The target is a BrnT family toxin from Pseudomonadota.

Target sequence: MDIEYDPAKDLANLAKHGLSLARAAELDVRAYIADDRFSEPRFRLYGYIDGEACCVAGTMRGETIRVISLRRAHAKEMRRYV

Starting antibody Fv, with heavy (H:) and light (L:) chains each numbered sequentially: VH: QVQLQQSDAELVKPGASVKISCKASGYTSNVKIMHWVKQKPEQGLEWIGYIIPIMDMIKYNEKFKGKATLTADKSSSTAYMQLNSLTSEDSAVYFCKMSPKHYWGQGTTLTVSS VL: DIVMTQSQKFMSTSLGNRVSVTCKASQNINKYLAWFQQKPGQSPKTLIYSATTRYSGVPDRFTGSGSGTDFTLTINNVQSEDLAEYFCQQGYSSVRTFGGGTKLEIK

Predicted starting complex, target first:
Amino acid sequence: MDIEYDPAKDLANLAKHGLSLARAAELDVRAYIADDRFSEPRFRLYGYIDGEACCVAGTMRGETIRVISLRRAHAKEMRRYV
Amino acid sequence: QVQLQQSDAELVKPGASVKISCKASGYTSNVKIMHWVKQKPEQGLEWIGYIIPIMDMIKYNEKFKGKATLTADKSSSTAYMQLNSLTSEDSAVYFCKMSPKHYWGQGTTLTVSS
Amino acid sequence: DIVMTQSQKFMSTSLGNRVSVTCKASQNINKYLAWFQQKPGQSPKTLIYSATTRYSGVPDRFTGSGSGTDFTLTINNVQSEDLAEYFCQQGYSSVRTFGGGTKLEIK
Repeated sequence: MDIEYDPAKDLANLAKHGLSLARAAELDVRAYIADDRFSEPRFRLYGYIDGEACCVAGTMRGETIRVISLRRAHAKEMRRYV
Repeated sequence: QVQLQQSDAELVKPGASVKISCKASGYTSNVKIMHWVKQKPEQGLEWIGYIIPIMDMIKYNEKFKGKATLTADKSSSTAYMQLNSLTSEDSAVYFCKMSPKHYWGQGTTLTVSS
Repeated sequence: DIVMTQSQKFMSTSLGNRVSVTCKASQNINKYLAWFQQKPGQSPKTLIYSATTRYSGVPDRFTGSGSGTDFTLTINNVQSEDLAEYFCQQGYSSVRTFGGGTKLEIK
């Protein structure tokens, strides 16, 4: 999928989760969860990157999905949401 | 490769409804951001709204709320726009477009004639 | 709504010349600006997205520049096939808007 991200958040995500935000473009999306806790629309996408269960947190910016974070998803999350 | 194929031109009477389709092919992601755009003869382009089917997300230009309804069939990679209560002001070419790289469909001409 | 202004409705040039089409936004739209080319009787075609990124297969004589409120599409070495109308579009706000268009004529 076509994405954008903040390079500073990319470095932070790599340090925290061992994953570059650029890898979010590879997500085969299986589920979408709206996150209404924020004033701007945020969401989580669950799916697979190279067979590994992952979660992308993002928002809409302009005409593009802006990626905020990328992490591996727990098996219980995949069972619950996928 | 990415192609957006729209349904054929329509000739309809005032007060009717029409549903225009847009089928995407050649795009490798299941996350599609599908827009609809209106162009009247010798006039500019007007944005109607978008749909992101996998996210069940829809946004309308306020001007087109009630006039246009956006839907999609995820299994066929097809987006739809229904236009209701047609008048001569709705006569235009309608395009689908997929962002953020802006792949354009070929256009569907709608003629509303009494 | 964000108003997109293309101040020149018509432009005329000669083969091989350099021409610049301008687009001004009523507020800061960052880089969320696209340029389209529309030839008579055809659908629009994408030239530039994200203000400066050339779409695949677009000749490198087409260049997008600018950010914020002032944007420019530059066509170097104008060719006969560049006879078209050129539109900008902002994708910054949830309500997208287009510029009024600039018709390029080639003498």

All structures and effects described here come from prediction rather than measurement, and real binding may differ.

According to the structural model, combining H:I33E, H:Y50H, L:Y32F and L:G91T greatly decreases binding. In the starting design, the first template, both heavy-chain residues graze target M60 (target residues carry no prefix). L:Y32 hydrogen-bonds to E4 and packs against E4, R61 and G62, while L:G91 makes a backbone hydrogen bond with E63. Phenylalanine lacks the hydroxyl and threonine adds bulk, but the variant has no reliable pose and no single change can be blamed.

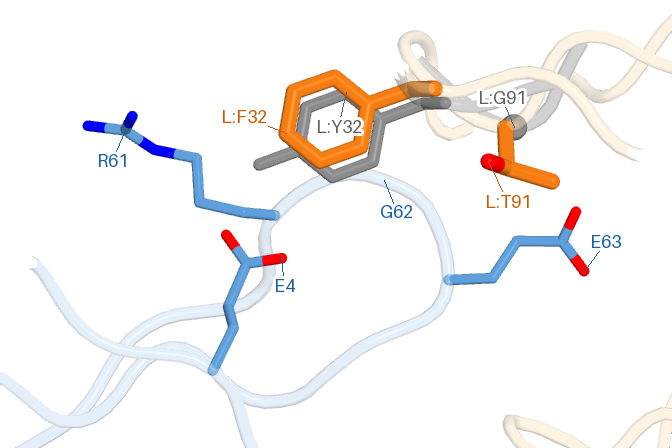
L:Y32F and L:G91T laid onto the template's pose near target E4, R61, G62 and E63, with old side chains gray, new ones orange and target residues blue. Here and below, any dashes link polar atoms that lie close in one sampled model; only those that persist from model to model count as bonds in the text.

The L:Y92N variant is predicted to bind more strongly than the template. Tyrosine and the smaller asparagine both only brush G62 from CDR-L3, so the contacts do not explain the gain. This variant becomes the template.

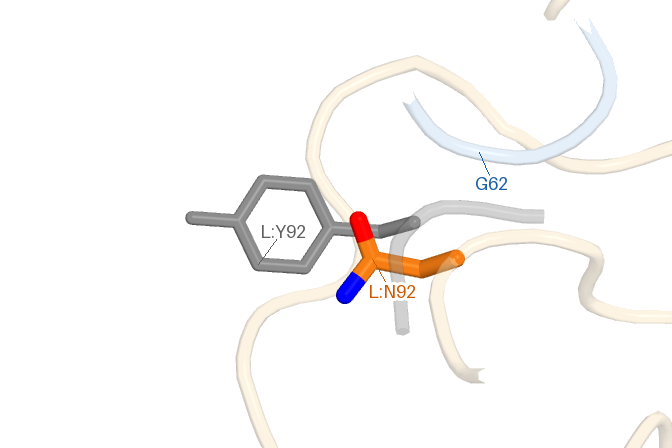
L:Y92N beside target G62.

If H:M55D, H:K101G, L:Q89L and L:G91A are made together, binding is likely to be much poorer. In the template, H:M55 lies against target Y32 and F43, H:K101 forms a salt bridge with D2, and L:Q89 and L:G91 hydrogen-bond to E63. No dependable pose emerges. Placing a charge against aromatic rings and removing partners of two acidic residues could each contribute.

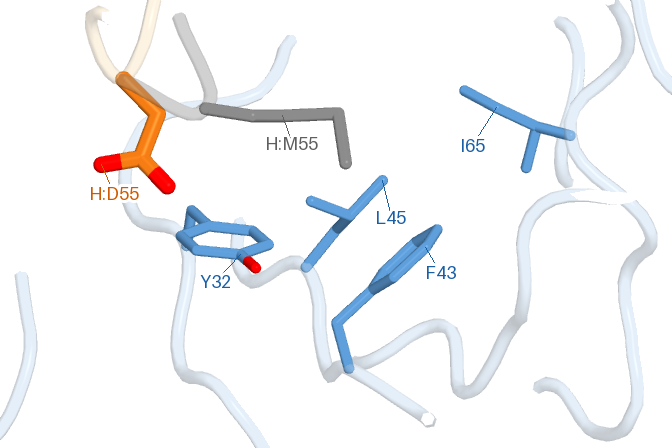
H:M55D laid onto the template's pose near target Y32, F43, L45 and I65.

The model predicts that H:H102Y sharply decreases binding. The CDR-H3 histidine makes only marginal contact with E63, and with tyrosine the complex cannot be placed with confidence. The larger ring may not fit its surroundings in this template.

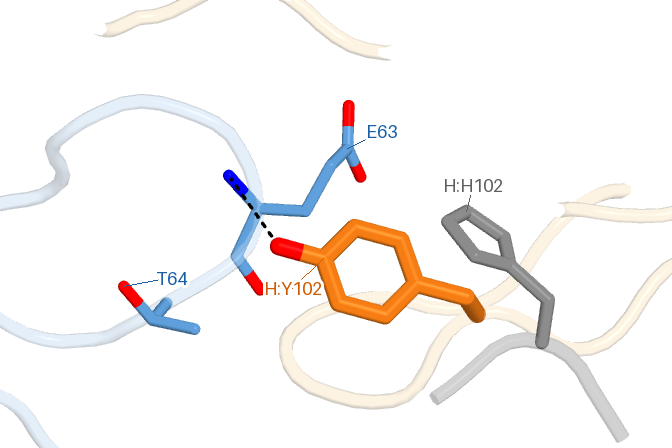
H:H102Y near target E63 and T64.

A variant carrying H:Y27L, H:P100L, L:G91P and L:N92D is expected to bind far more weakly. In the template, H:Y27 hydrogen-bonds to D2, H:P100 rests against it, L:G91 bonds to the E63 backbone and L:N92 skims G62. Leucine cannot replace the tyrosine's hydroxyl, and exchanging prolines may reshape both CDR3 loops, but the pose is too uncertain to separate these effects.

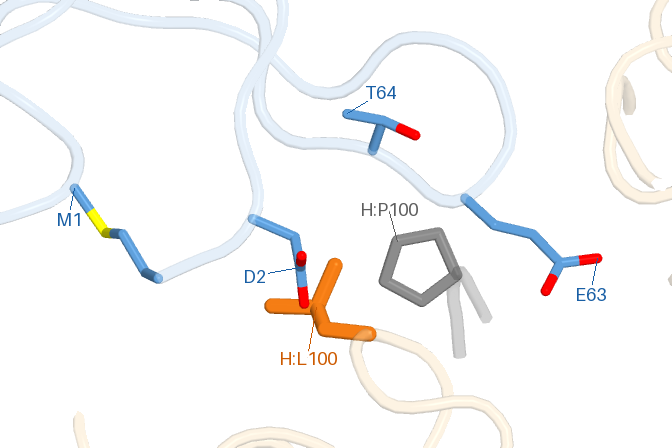
H:P100L laid onto the template's pose near target M1, D2, E63 and T64.

If L:S94D is made, binding is likely to be comparable. Neither serine nor aspartate at this CDR-L3 position keeps in contact with the target. The backbone bond between L:G91 and E63 disappears without evident cost, and the template is retained.

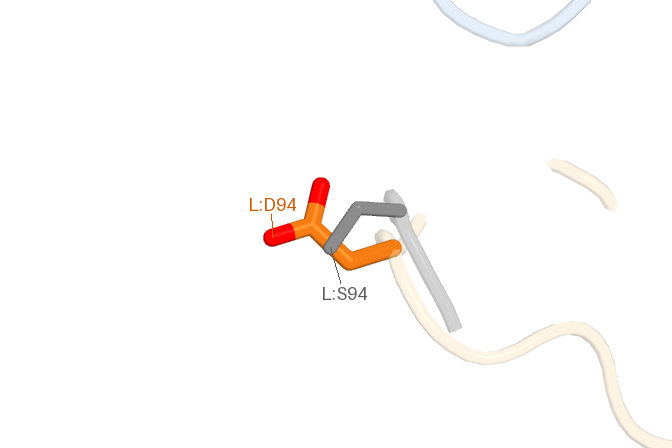
L:S94D, with no target residue close enough to be drawn.

In the structural model, H:S29N, H:I54P, H:M55I and L:Q90S together decrease binding severely. The original heavy-chain residues pack against M1, V29 and the Y32/F43 pair, respectively, while L:Q90 hardly reaches E63. The variant has no credible pose, possibly because proline and branched isoleucine alter how CDR-H2 meets this hydrophobic surface, although no change is isolated.

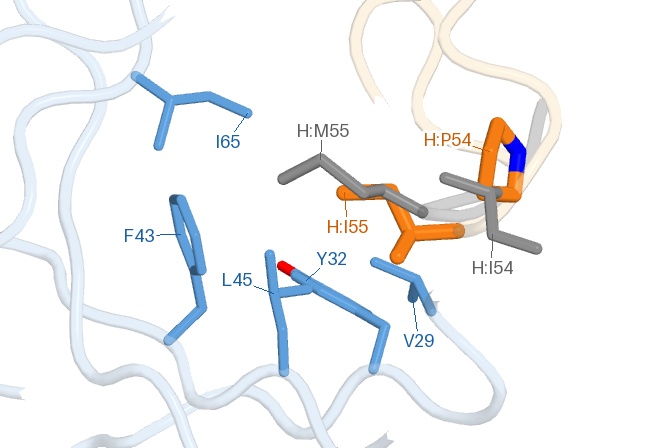
H:I54P and H:M55I laid onto the template's pose near target V29, Y32, F43, L45 and I65.

The H:I54V variant is expected to bind on a par with the template. Valine is one carbon smaller but still packs against V29, which apparently suffices. H:S29 gains a hydrogen bond to the M1 backbone, yet the change is not carried forward.

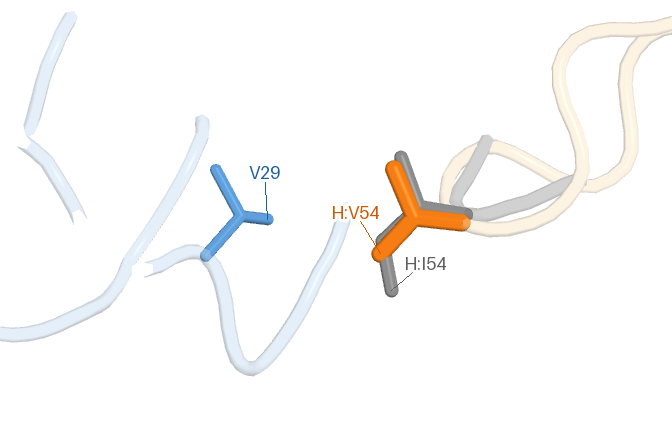
H:I54V against target V29.

With H:S29R, binding is likely to be far poorer. The small CDR-H1 serine sits against M1, whereas arginine leaves the pose unresolved. A long, charged side chain may be difficult to accommodate beside the target's N-terminus.

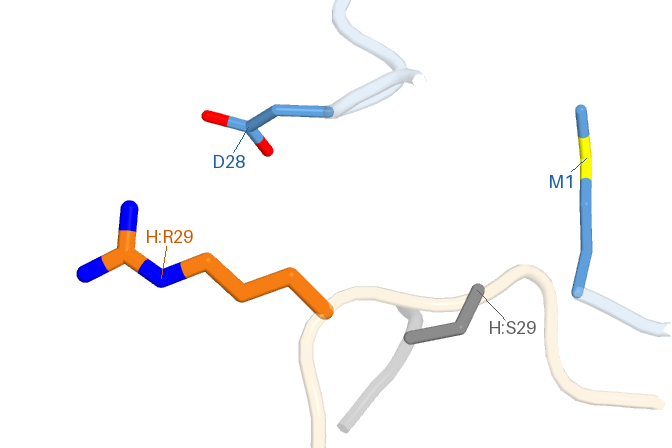
H:S29R near target M1 and D28.

According to the model, H:N30Q strongly decreases binding. The asparagine hydrogen-bonds to D28 and the V29 backbone and also packs against V29. Glutamine offers the same amide one carbon farther out but yields no reliable pose, suggesting that these bonds depend on precise reach.

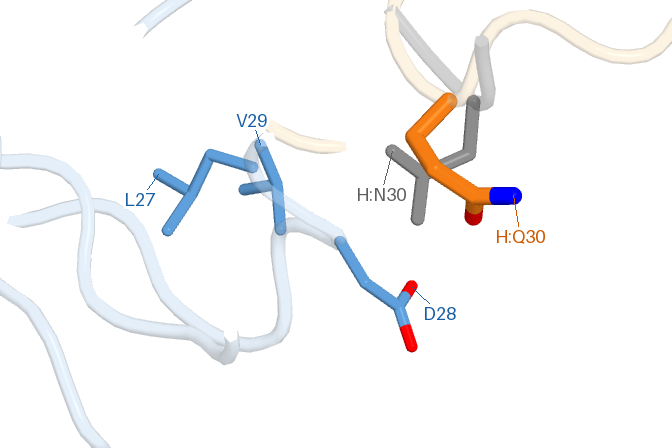
H:N30Q near target L27, D28 and V29.

The L:R96S variant is predicted to bind much more strongly. In the template, this CDR-L3 arginine hydrogen-bonds to the G62 backbone and both packs and forms a salt bridge with E63, which serine scarcely touches. H:I33 gains packing against I65, while L:K31 loses a salt bridge with E4 and L:Y32 loses contact with G62. Despite its complementary charge, the arginine may crowd the target loop, so that removing it lets the loop seat better. This variant becomes the template.

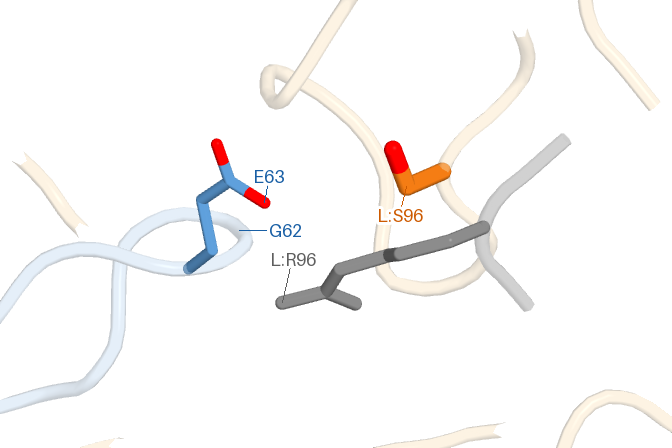
L:R96S beside target G62 and E63.

If H:H102Y is made on this new template, binding is likely to be much poorer. Where histidine grazes E63, tyrosine packs against D2. L:Y32 and L:G91 gain contacts with G62, but the hydrogen bonds from H:Y27 to D2 and from H:S99 to the E63 backbone are lost, as is the packing of H:M57 on M60. The ring appears to disturb the heavy chain's hold.

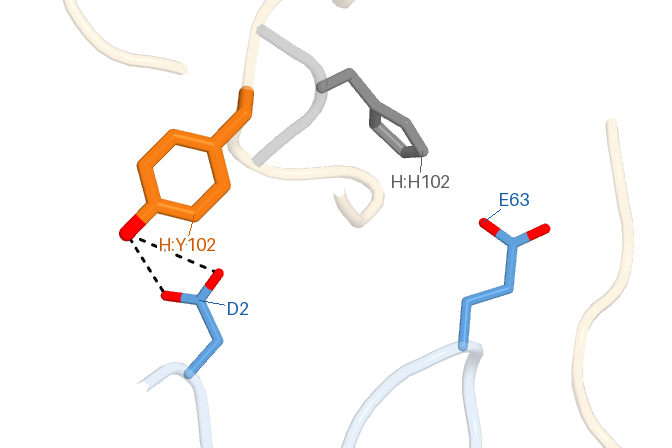
H:H102Y near target D2 and E63.

The model predicts that H:H102Y combined with L:I29V, L:N30G and L:Y55K increases binding. The tyrosine now hydrogen-bonds to E63, as does L:S96, and H:P100 gains packing against T64. None of the three new light-chain residues contacts the target steadily, and of their predecessors only L:N30 brushes it, at R61. Since the tyrosine alone is unfavorable, they may act indirectly by helping it reach E63, though their individual roles are unknown. All four changes enter the template.

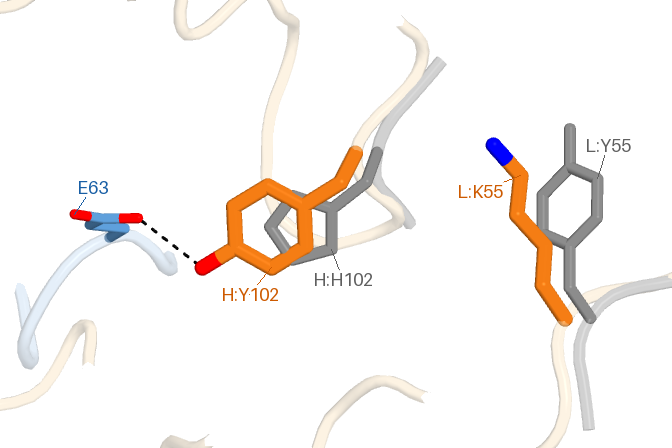
H:H102Y and L:Y55K with target E63.

The L:Y32Q variant is expected to show weaker binding than the template. Glutamine preserves the hydrogen bond to E4 but not the tyrosine's packing against E4 and R61. H:Y27 and H:S99 also lose packing against D2 and E63, respectively. The broad aromatic face thus seems to matter beyond the hydrogen bond.

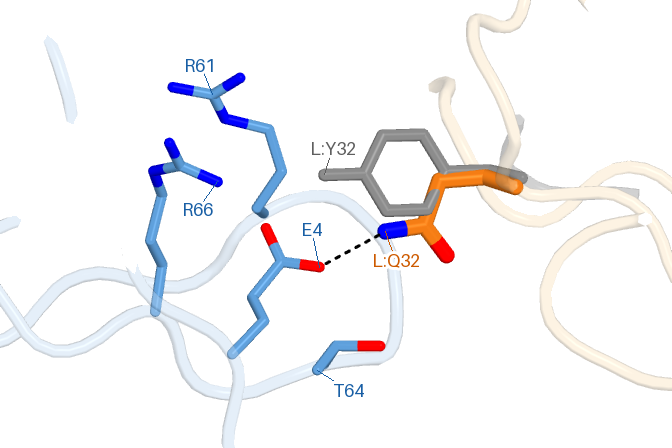
L:Y32Q near target E4, R61, T64 and R66.

If H:Y50L is made, binding is likely to stay about the same. The CDR-H2 tyrosine only skims M60, so little seems to be lost when leucine makes no lasting contact. H:I33 gains packing against T64, and the template is kept.

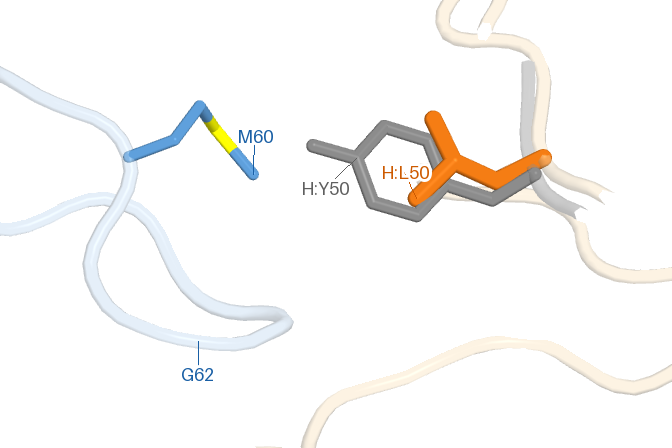
H:Y50L near target M60 and G62.

According to the structural model, L:G91Q greatly decreases binding. Glycine's backbone hydrogen bond with E63 gives way to packing by the glutamine. H:K97 gains a salt bridge with E63, but H:Y102 and L:S96 both lose their hydrogen bonds to it. A side chain here probably displaces the glutamate from its partners, consistent with the poor predictions for the combinations containing threonine, alanine or proline at this position.

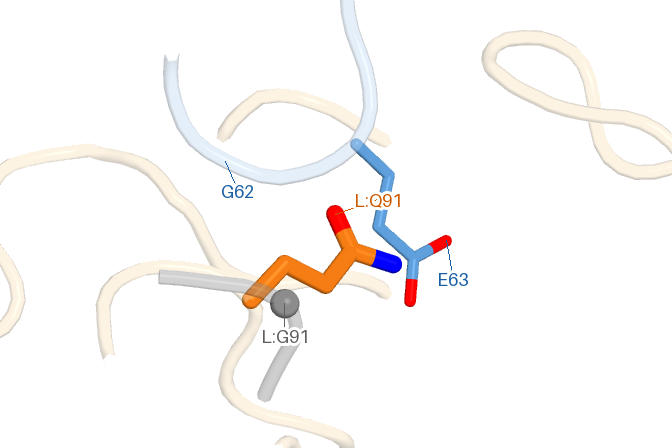
L:G91Q beside target G62 and E63.

The best design overall carries H:H102Y, L:I29V, L:N30G, L:Y55K, L:Y92N and L:R96S. It has a confidently modelled interface and is predicted to bind far better than the starting design.

Final sequence: VH: QVQLQQSDAELVKPGASVKISCKASGYTSNVKIMHWVKQKPEQGLEWIGYIIPIMDMIKYNEKFKGKATLTADKSSSTAYMQLNSLTSEDSAVYFCKMSPKYYWGQGTTLTVSS VL: DIVMTQSQKFMSTSLGNRVSVTCKASQNVGKYLAWFQQKPGQSPKTLIYSATTRKSGVPDRFTGSGSGTDFTLTINNVQSEDLAEYFCQQGNSSVSTFGGGTKLEIK

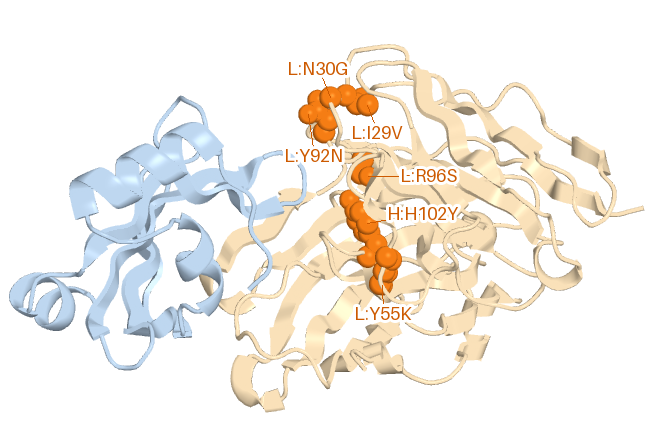
The final complex, with the target pale blue, the binder pale orange and side chains that differ from the start shown as orange spheres.

The predictions favor a binder that surrounds target E63 with neutral hydrogen-bonding groups: the side chains of L:Q89, L:S96 and H:Y102, together with backbone bonds to the glutamate from H:S99 and L:G91. Room appears to matter more than charge here, with serine preferred to arginine at L:96 and glycine best retained at L:91. Tyrosine at H:102 is favored only alongside the accompanying light-chain changes.

Near the target's N-terminus, the modelled interface pairs D2 with H:Y27, H:P100 and the positive charge of H:K101, and favors an aromatic residue at L:32 against E4 and R61. Small serine suits H:29 beside M1, and asparagine at H:30 has the reach for D28 and the V29 backbone. Hydrophobic H:V31, H:I52, H:I54, H:M55 and H:M57 cover target M1, V29, Y32, F43, L45 and M60, although most are not tested singly. Valine at H:54, leucine at H:50 and aspartate at L:94 are tolerated without predicted gain. The predictions argue against arginine at H:29, a longer amide at H:30, loss of the ring at L:32 and bulk at L:91 or L:96.